The target was a bacterial DUF1311 domain-containing protein.

Target sequence: MRAVIFILSLLALPLSAKNHPTAECRWLYDRMAALKLAIKQGDALGTREELARWQVEFHNKQCHQYDY

Starting nanobody, numbered sequentially along the chain: QVQLVESGGGPVEAGGSLRLSCAASGRTFGLLTLAWFRQAPGKEREFLSVLRWSSGSTSIADSVKGRFTMSRDPAKITVYLQMNGLKPEDTAVYYCAALRLYRNSGGGGLRYEIDWGQGTQVTVSS

Predicted starting complex, target first:
């Protein structure tokens, strides 16, 4: 009975806690989101190349770890 | 485009405080975020803080966390950078940047725009 309560307590823990991004990662994420939307709605000269550069930076700053 | 005008810079003694302002005017529709940057002589531009316009939520770079805070006045479409405990290494030109997402009137697609202000000088003497 006590072991079942302990197991249920572990299962009741939040599956994810919100991991707030750093200011640098938030700014980069917002810029990338805007470019992705612009590309989806129509192509702009240099937009895909700019997105690719920012994706590399996003990876290098380990921005994937956060909840946006 | 949107016009951004920074103000509030100037000379200040170490340990002092300044509040910078960045007023946005012109084509402000589609405004998503505003950010503060600075650039010291001979150095790359440094990111300081960001504010999401829809919510007013902010984030501050670790290098200045605890000393700098960002805020806004939505009625004036203005953001602020409160700088406390200033040090000589904070000497730089401080810039405001705005990100907008908008639709072209000619029916093209959505566009994004990043606009920069001309900057305001902050000089911290020891």
């Amino acid at each position: 009975m006590r072991a079942v309560i302990f197991i249920l307590s572990l299962l009741a823990l939040p599956l994810s806690a919100k991991n707030h991004p750093t200011a640098e990662c938030r700014w980069l994420y917002d810029r990338m989101a805007a470019l992705k939307l612009a590309i989806k709605q129509g192509d702009a000269l240099g937009t895909r190349e700019e997105l690719a550069r920012w994706q590399v930076e996003f990876h290098n700053k380990q921005c994937h770890q956060y909840d946006y | 485009q949107v016009q951004l005008v920074e103000s509030g810079g100037g000379p200040v003694e170490a340990g002092g405080s300044l509040r910078l302002s960045c007023a946005a005017s012109g084509r402000t529709f589609g405004l998503l975020t505003l950010a503060w940057f600075r650039q010291a002589p001979g150095k790359e531009r440094e990111f300081l803080s960001v504010l999401r316009w829809s919510s007013g939520s902010t984030s501050i770079a670790d290098s200045v966390k605890g000393r700098f805070t960002m805020s806004r006045d939505p009625a004036k479409i203005t953001v602020y950078l409160q700088m406390n405990g200033l040090k000589p290494e904070d000497t730089a030109v401080y810039y405001c940047a705005a990100l907008r997402l908008y639709r072209n009137s000619g029916g093209g697609g959505l566009r994004y725009e990043i606009d920069w202000g001309q900057g305001t000088q902050v000089t911290v003497s020891s």

All structures and binding effects described here were computed, and only experiments could confirm them.

## Mutant 1

R52Y/L110R/R111L/Y112R was predicted to bind worse than the starting nanobody, which remained the reference, the best design so far. In that reference, Arg52 of CDR2 formed a salt bridge with target Asp30, although it also lay near the like-charged Arg26. In CDR3, Leu110 rested against target Leu37 and Gln41, Arg111 had no steady partner, and Tyr112 touched Leu35 and hydrogen-bonded to Glu50. The mutant could not be placed reliably, perhaps because charges had replaced two side chains covering nonpolar surface.

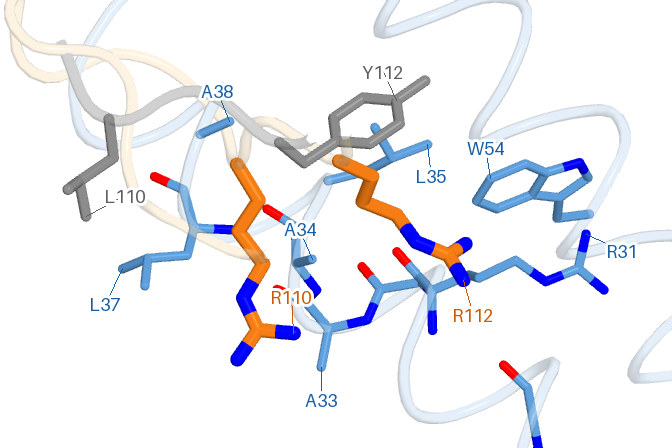
L110R and Y112R near target Arg31, Leu35 and Leu37, with old side chains in gray, new ones in orange and target residues in blue. Dashes in these pictures mark polar contacts in a single prediction; the text goes by what most predictions agree on, which may be fewer bonds.

## Mutant 2

With L99D, the modelled interaction got stronger, and this mutant became the reference. Leu99 of CDR3 had lain against target Trp27, Asp30 and Arg31, whereas Asp99 only grazed Arg31. Binder Tyr112 gained packing and a hydrogen bond with that arginine, while binder Thr33, Ala35 and Val50 lost contacts with Asp30, Trp27 and Ala23, respectively. A carboxylate near the positive Arg31, together with better seating of Tyr112, plausibly outweighed the lost packing.

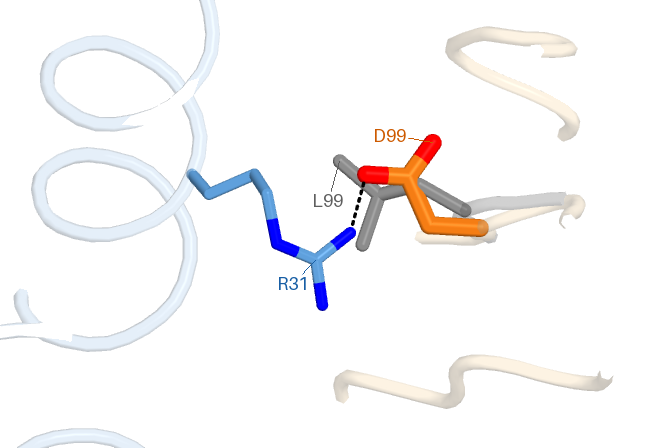
L99D beside target Arg31.

## Mutant 3

G109H/Y112R/I114W, all in CDR3, was far inferior by the score and gave no dependable pose. Gly109 had only brushed target Gln41, and Ile114 had lightly touched Arg31, Glu50 and Trp54. Tyr112 was more deeply engaged, with Arg31, Ala34 and Leu35. An arginine there could have repelled target Arg31, though the two other, bulkier replacements might also have interfered.

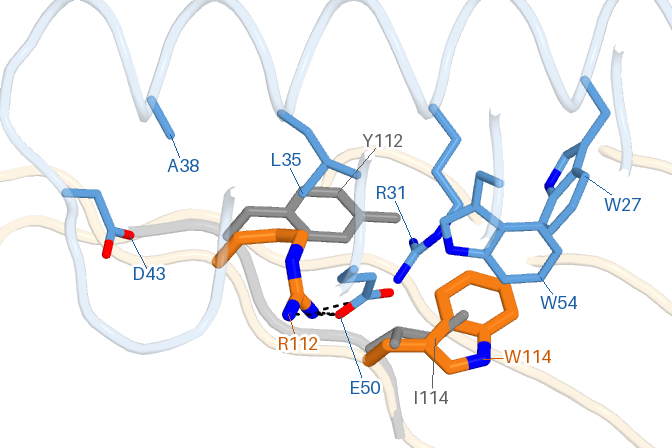
Y112R and I114W among target Arg31, Leu35, Glu50 and Trp54.

## Mutant 4

L110N alone was expected to hurt binding, so it was dropped. Leu110 had packed against target Leu37, Ala38 and Gln41. Asn110 kept the Ala38 contact and made a hydrogen bond to Gln41, but no longer reached Leu37. Hydrophobic cover of this helix therefore seemed worth more than a new hydrogen bond, which on a protein surface must compete with water.

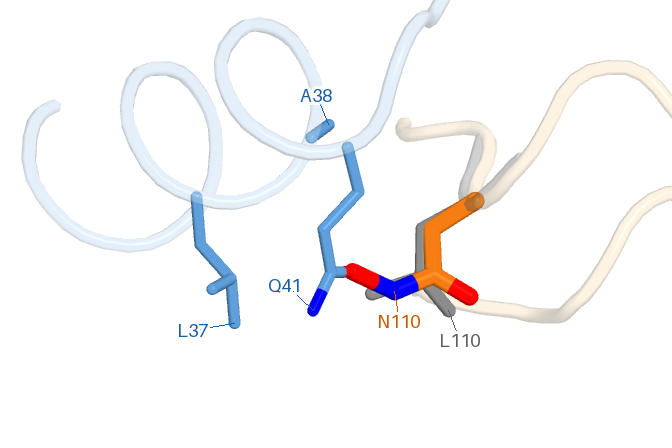
L110N against target Leu37, Ala38 and Gln41.

## Mutant 5

T33V/V50F/D99W/R111F was predicted to bind much more weakly, and its position on the target was uncertain. Thr33 of CDR1 had skimmed target Trp27, and Val50 of CDR2 had packed on it. In CDR3, the substitutions removed the negative charge near target Arg31 and a salt bridge that Arg111 by now made with Asp43. Either lost charge, or crowding by three new aromatic side chains, could have been responsible.

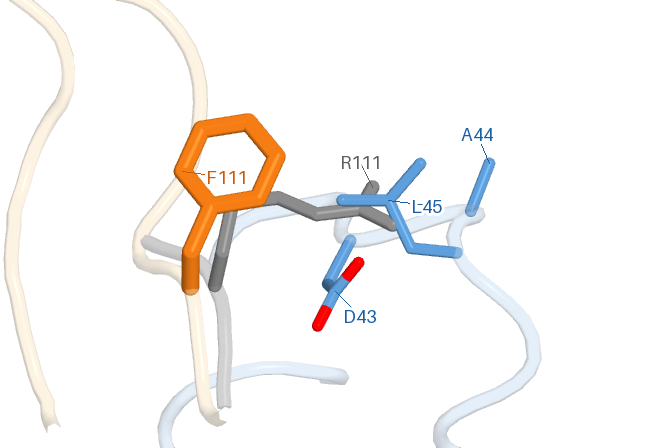
R111F near target Asp43, Ala44 and Leu45.

## Mutant 6

For L32W/R52I/S59T/Y112N, the modelled interaction became much weaker, and no trustworthy pose emerged. Leu32 of CDR1 and Ser59 of CDR2 had made only glancing contacts, with target Ala34 and Ala23. The likelier costs were the salt bridge from Arg52 to target Asp30 and the Tyr112 ring against Arg31, Ala34 and Leu35, but these could not be separated.

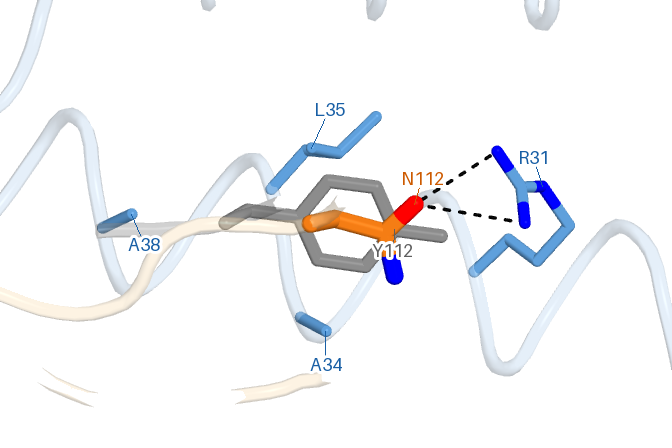
Y112N beside target Arg31, Ala34, Leu35 and Ala38.

## Mutant 7

R103K/I114N was superior by the score, and both CDR3 substitutions were carried forward. Ile114 had sat loosely by target Arg31, Glu50 and Trp54, whereas Asn114 hydrogen-bonded to Glu50. Lys103 gave up the faint contact Arg103 had made with target Gln41, and binder Tyr112 lost its packing on Arg31 while keeping the hydrogen bond. An amide suited the charged surroundings of position 114, although its contribution was not isolated.

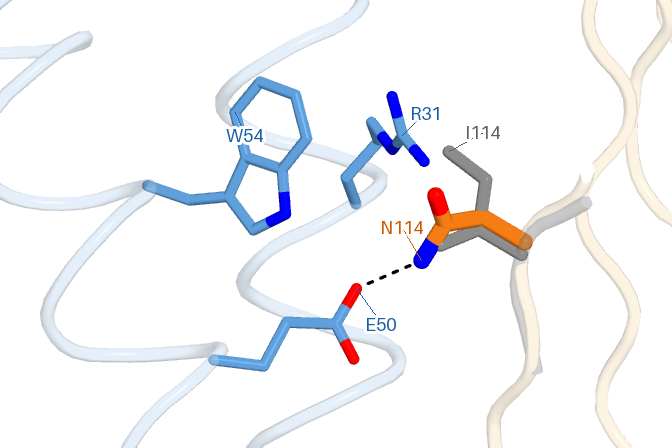
I114N among target Arg31, Glu50 and Trp54.

## Mutant 8

R52A/R111L was predicted to bind far worse than the new reference. Arg52 no longer had a steady target contact, and Ala52 had none either. Leu111 exchanged the arginine's light touch on target Asp43 for packing on Leu45. Binder Asp99 gained packing on Arg31, but Asn114 lost its hydrogen bond to Glu50. These modest shifts hardly explained so large a drop; removing two positive charges near target Asp30 and Asp43 may have contributed.

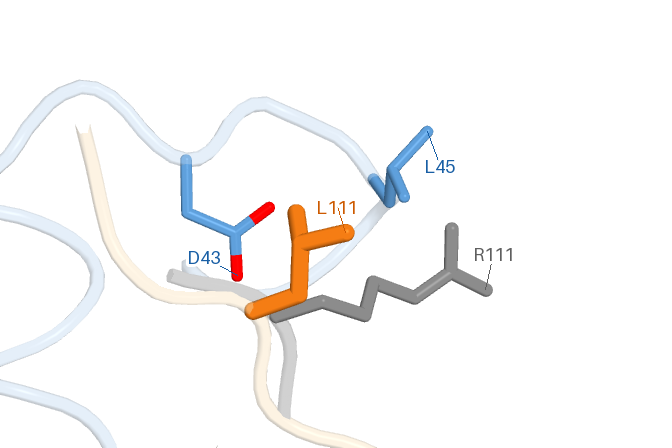
R111L near target Asp43 and Leu45.

## Mutant 9

S59H/G108Q was expected to hurt binding greatly, and the mutant had no reliable placement. Ser59 had only just reached target Ala23, and Gly108 of CDR3 had only just reached Gln41. Such slight contacts did not account for the result, though a larger side chain at either site might have disturbed the fit.

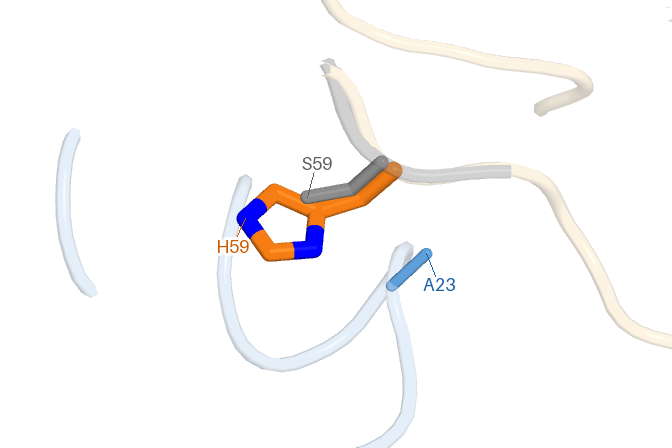
S59H beside target Ala23.

## Mutant 10

T33K/G108A/N114E was inferior by the score and bound in a different modelled pose. Thr33 had grazed target Trp27, but Lys33 packed on Asp43 and Leu45, formed a salt bridge with Asp43, and hydrogen-bonded to Thr47 and the Leu45 backbone. Ala108 lost the light Gln41 contact. Glu114 lost the bond to target Glu50, as might be expected of two acids. The lysine's new contacts thus belonged to another arrangement and did not add to the existing one.

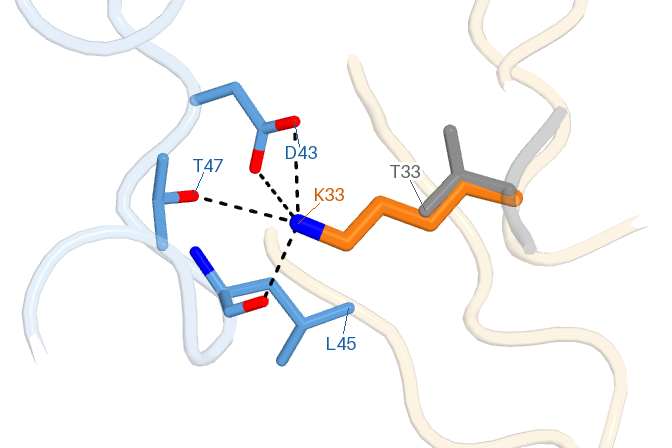
T33K with target Asp43, Leu45 and Thr47.

## Mutant 11

S59N/L110R/Y112F/N114R was predicted to bind far more weakly, with no credible pose. Besides altering Ser59 near target Ala23, it put a charge where Leu110 had covered Leu37 and Ala38. It also removed the Tyr112 hydroxyl and the Asn114 amide, from residues that had hydrogen-bonded to target Arg31 and Glu50, respectively. Losing Leu110 was a reasonable suspect given mutant 4, but no substitution could be blamed individually.

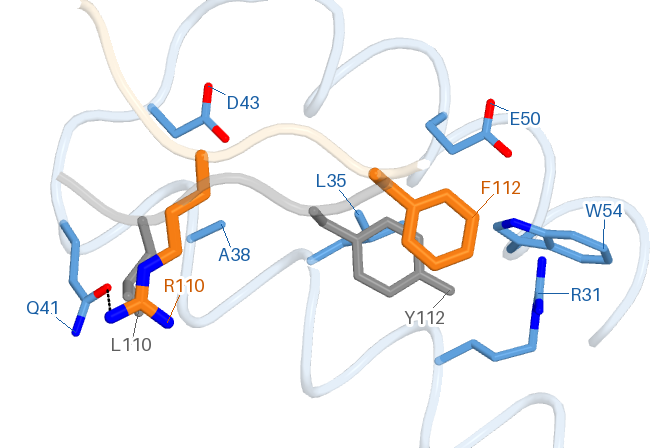
Y112F and L110R near target Arg31, Leu35, Ala38 and Gln41.

## Mutant 12

Y112N on its own made the modelled interaction much weaker and left the pose unresolved. Tyr112 had hydrogen-bonded to target Arg31 and packed against Ala34, Leu35 and Glu50. Asparagine can also form hydrogen bonds, but it is shorter and offers little nonpolar surface. This single substitution suggested that the site depended on the ring's size and packing.

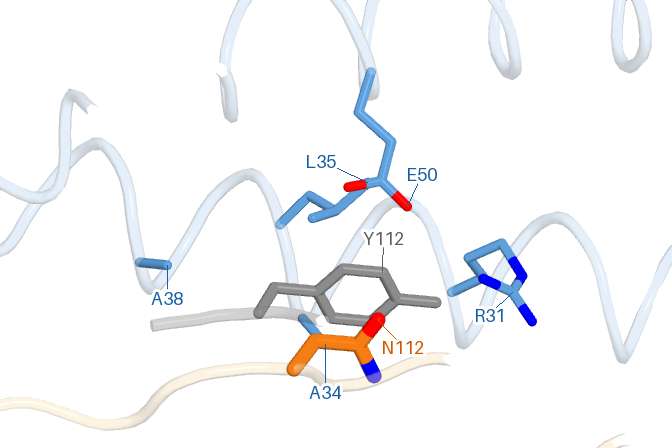
Y112N among target Arg31, Ala34, Leu35 and Glu50.

## Mutant 13

Y112P/N114E was far inferior by the score, and it too could not be positioned with confidence. Proline probably could not fill the space Tyr112 had occupied by target Arg31, Ala34 and Leu35, and it would have restricted the loop backbone. Glu114 also put a negative charge where Asn114 had bonded to target Glu50.

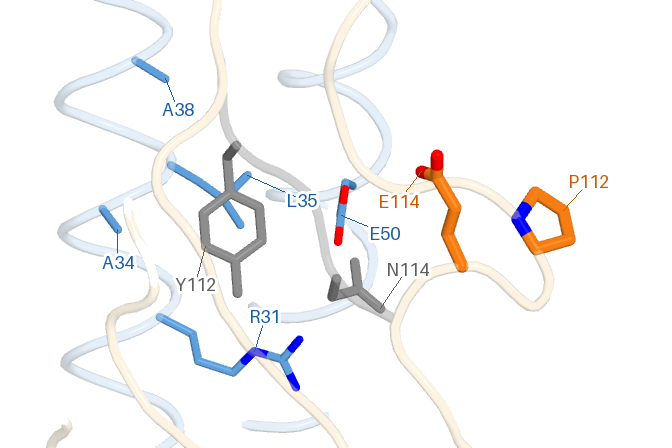
Y112P and N114E near target Arg31, Leu35 and Glu50.

## Mutant 14

G109Y/R111N was predicted to bind worse and was set aside. Tyr109 packed on target Gly42, where Gly109 had merely brushed Gln41. However, Asn111 lost the arginine's light contact with Asp43, and the bond from binder Asn114 to Glu50 disappeared. The added packing apparently did not make up for these losses.

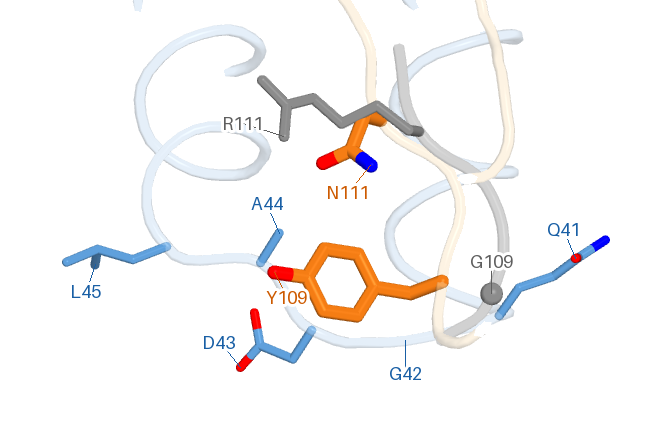
G109Y and R111N along target Gln41, Gly42, Asp43 and Leu45.

## Mutant 15

L32R/S55G/G108K/Y112F was predicted to bind more tightly and became the reference. Leu32 had only skimmed target Ala34, whereas Arg32 packed on it and hydrogen-bonded to the Asp30 backbone. Phe112 packed on Arg31, Ala34 and Leu35, giving up the tyrosine's hydrogen bond to Arg31 and its Glu50 contact. Neither Gly55 of CDR2 nor Lys108 touched the target steadily, and Asn114 lost its bond to Glu50.

Arg32 offered the most visible gain, though the credit belonged to the set. The hydroxyl at position 112 was evidently dispensable here, so Y112F was unlikely to have been the sole problem in mutant 11.

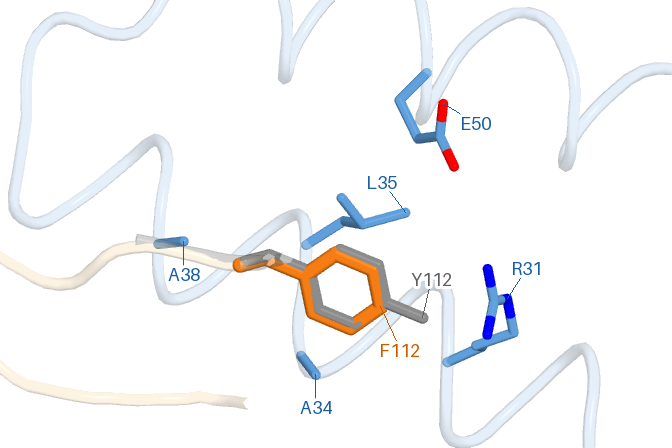
Y112F among target Arg31, Ala34, Leu35 and Glu50.

## Mutant 16

The single substitution F112L was expected to hurt binding considerably. Leu112 still packed on target Arg31 and Leu35 and newly reached Trp54, but it lost Ala34, as did binder Arg32. Hydrophobicity alone thus seemed insufficient. A flat aromatic ring probably fitted this stretch of helix better, and could also interact favorably with the positive charge of Arg31.

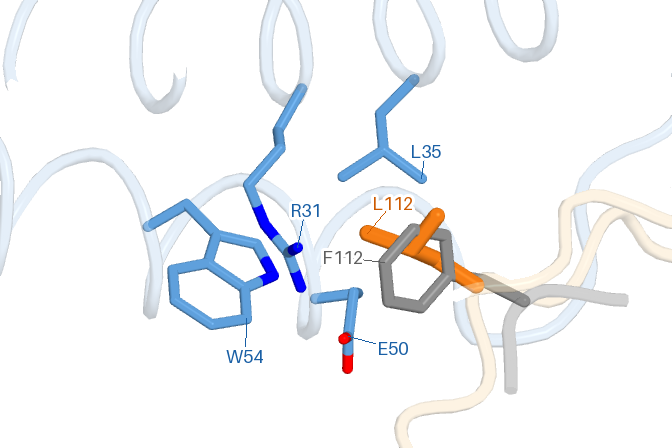
F112L near target Arg31, Leu35, Glu50 and Trp54.

## Mutant 17

L34M/Y102F/G109T was superior by the score, and all three substitutions were kept. Positions 34 in CDR1 and 102 in CDR3 had no steady target contact before or after. Gly109 had made a backbone-to-backbone hydrogen bond with target Gln41. In the mutant, Leu110 made such a bond instead, Thr109 packed on Gly42, and Arg111 gained packing on Asp43 and Leu45. CDR3 appeared to settle more closely along this target loop, possibly through Thr109, although indirect effects of the other two could not be excluded.

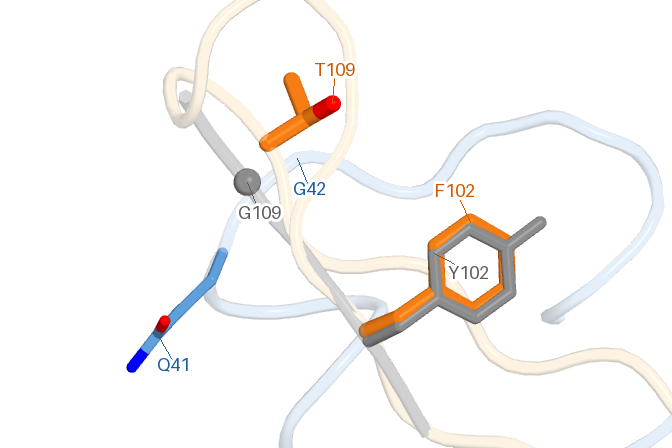
G109T and Y102F, shown with target Gln41 and Gly42.

## Mutant 18

With R111L/F112L, the modelled interaction got far weaker, and no reliable pose remained. Arg111 had packed on target Asp43 and Leu45 and formed a salt bridge with Asp43. Phe112 had covered Arg31, Ala34 and Leu35 while its backbone hydrogen-bonded to Asp43. F112L had already been costly alone, and losing the neighboring charge pair probably compounded that.

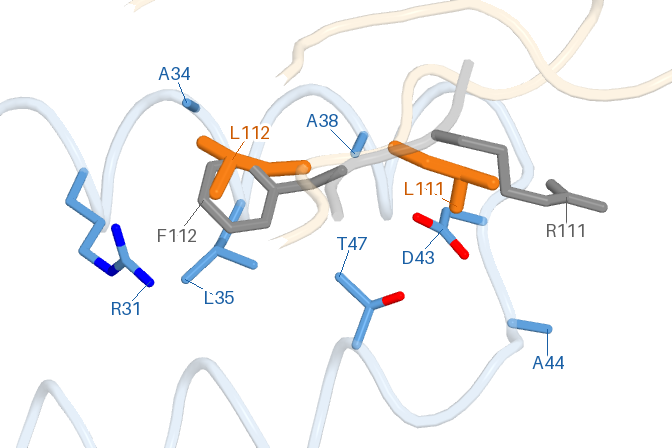
F112L and R111L near target Arg31, Ala34, Leu35 and Asp43.

## Mutant 19

R52H/K108V/R111L/F112M was predicted to bind much worse, again without a convincing pose. Arg52 had been only loosely in touch with target Arg26 and Asp30, as had Lys108 with Gln41. The more substantial losses were the salt bridge from Arg111 to Asp43 and the Phe112 ring. Flexible methionine may have been a poor stand-in for that ring, but it was not tested alone.

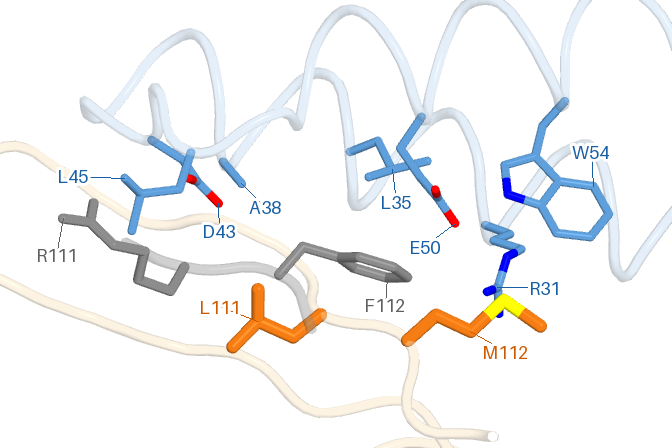
F112M and R111L near target Arg31, Leu35, Asp43 and Leu45.

## What the predictions favored

Mutant 17 was the best design overall. It had a confidently modelled interface and was predicted to bind far better than the starting nanobody, having accumulated L32R/L34M/S55G/L99D/Y102F/R103K/G108K/G109T/Y112F/I114N.

Final sequence: QVQLVESGGGPVEAGGSLRLSCAASGRTFGLRTMAWFRQAPGKEREFLSVLRWSGGSTSIADSVKGRFTMSRDPAKITVYLQMNGLKPEDTAVYYCAADRLFKNSGGKTLRFENDWGQGTQVTVSS

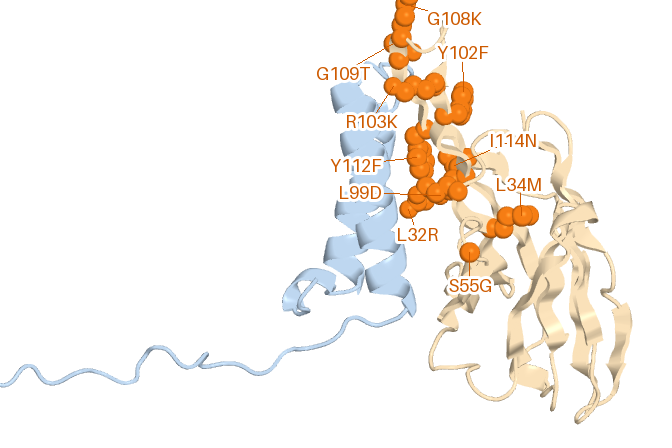
The whole final complex, with the target in pale blue, the binder in pale orange and side chains that differ from the start as orange spheres.

The predictions favored an aromatic ring at binder position 112, against target Arg31, Ala34 and Leu35, and a hydrophobic leucine at 110, over Leu37 and Ala38. They also favored aspartate at 99, which in the final model formed a salt bridge with target Arg31. These three preferences had the firmest support, since each was tested by a single substitution.

Other preferences rested on combined changes. Binder Arg111 paired with target Asp43, Thr109 lay on Gly42, Arg32 reached Ala34 and the Asp30 backbone, and the neutral, polar Asn114 hydrogen-bonded to both Arg31 and Glu50. Framework Phe37 and Phe47, which were never varied, covered target Trp27 together with Val50.

The predictions argued against nonaromatic residues at 112, polar or charged residues at 110 and, less directly, an acid at 114 or loss of the arginine at 111. They favored preserving the nonpolar packing on the target helix and matching the charges around it.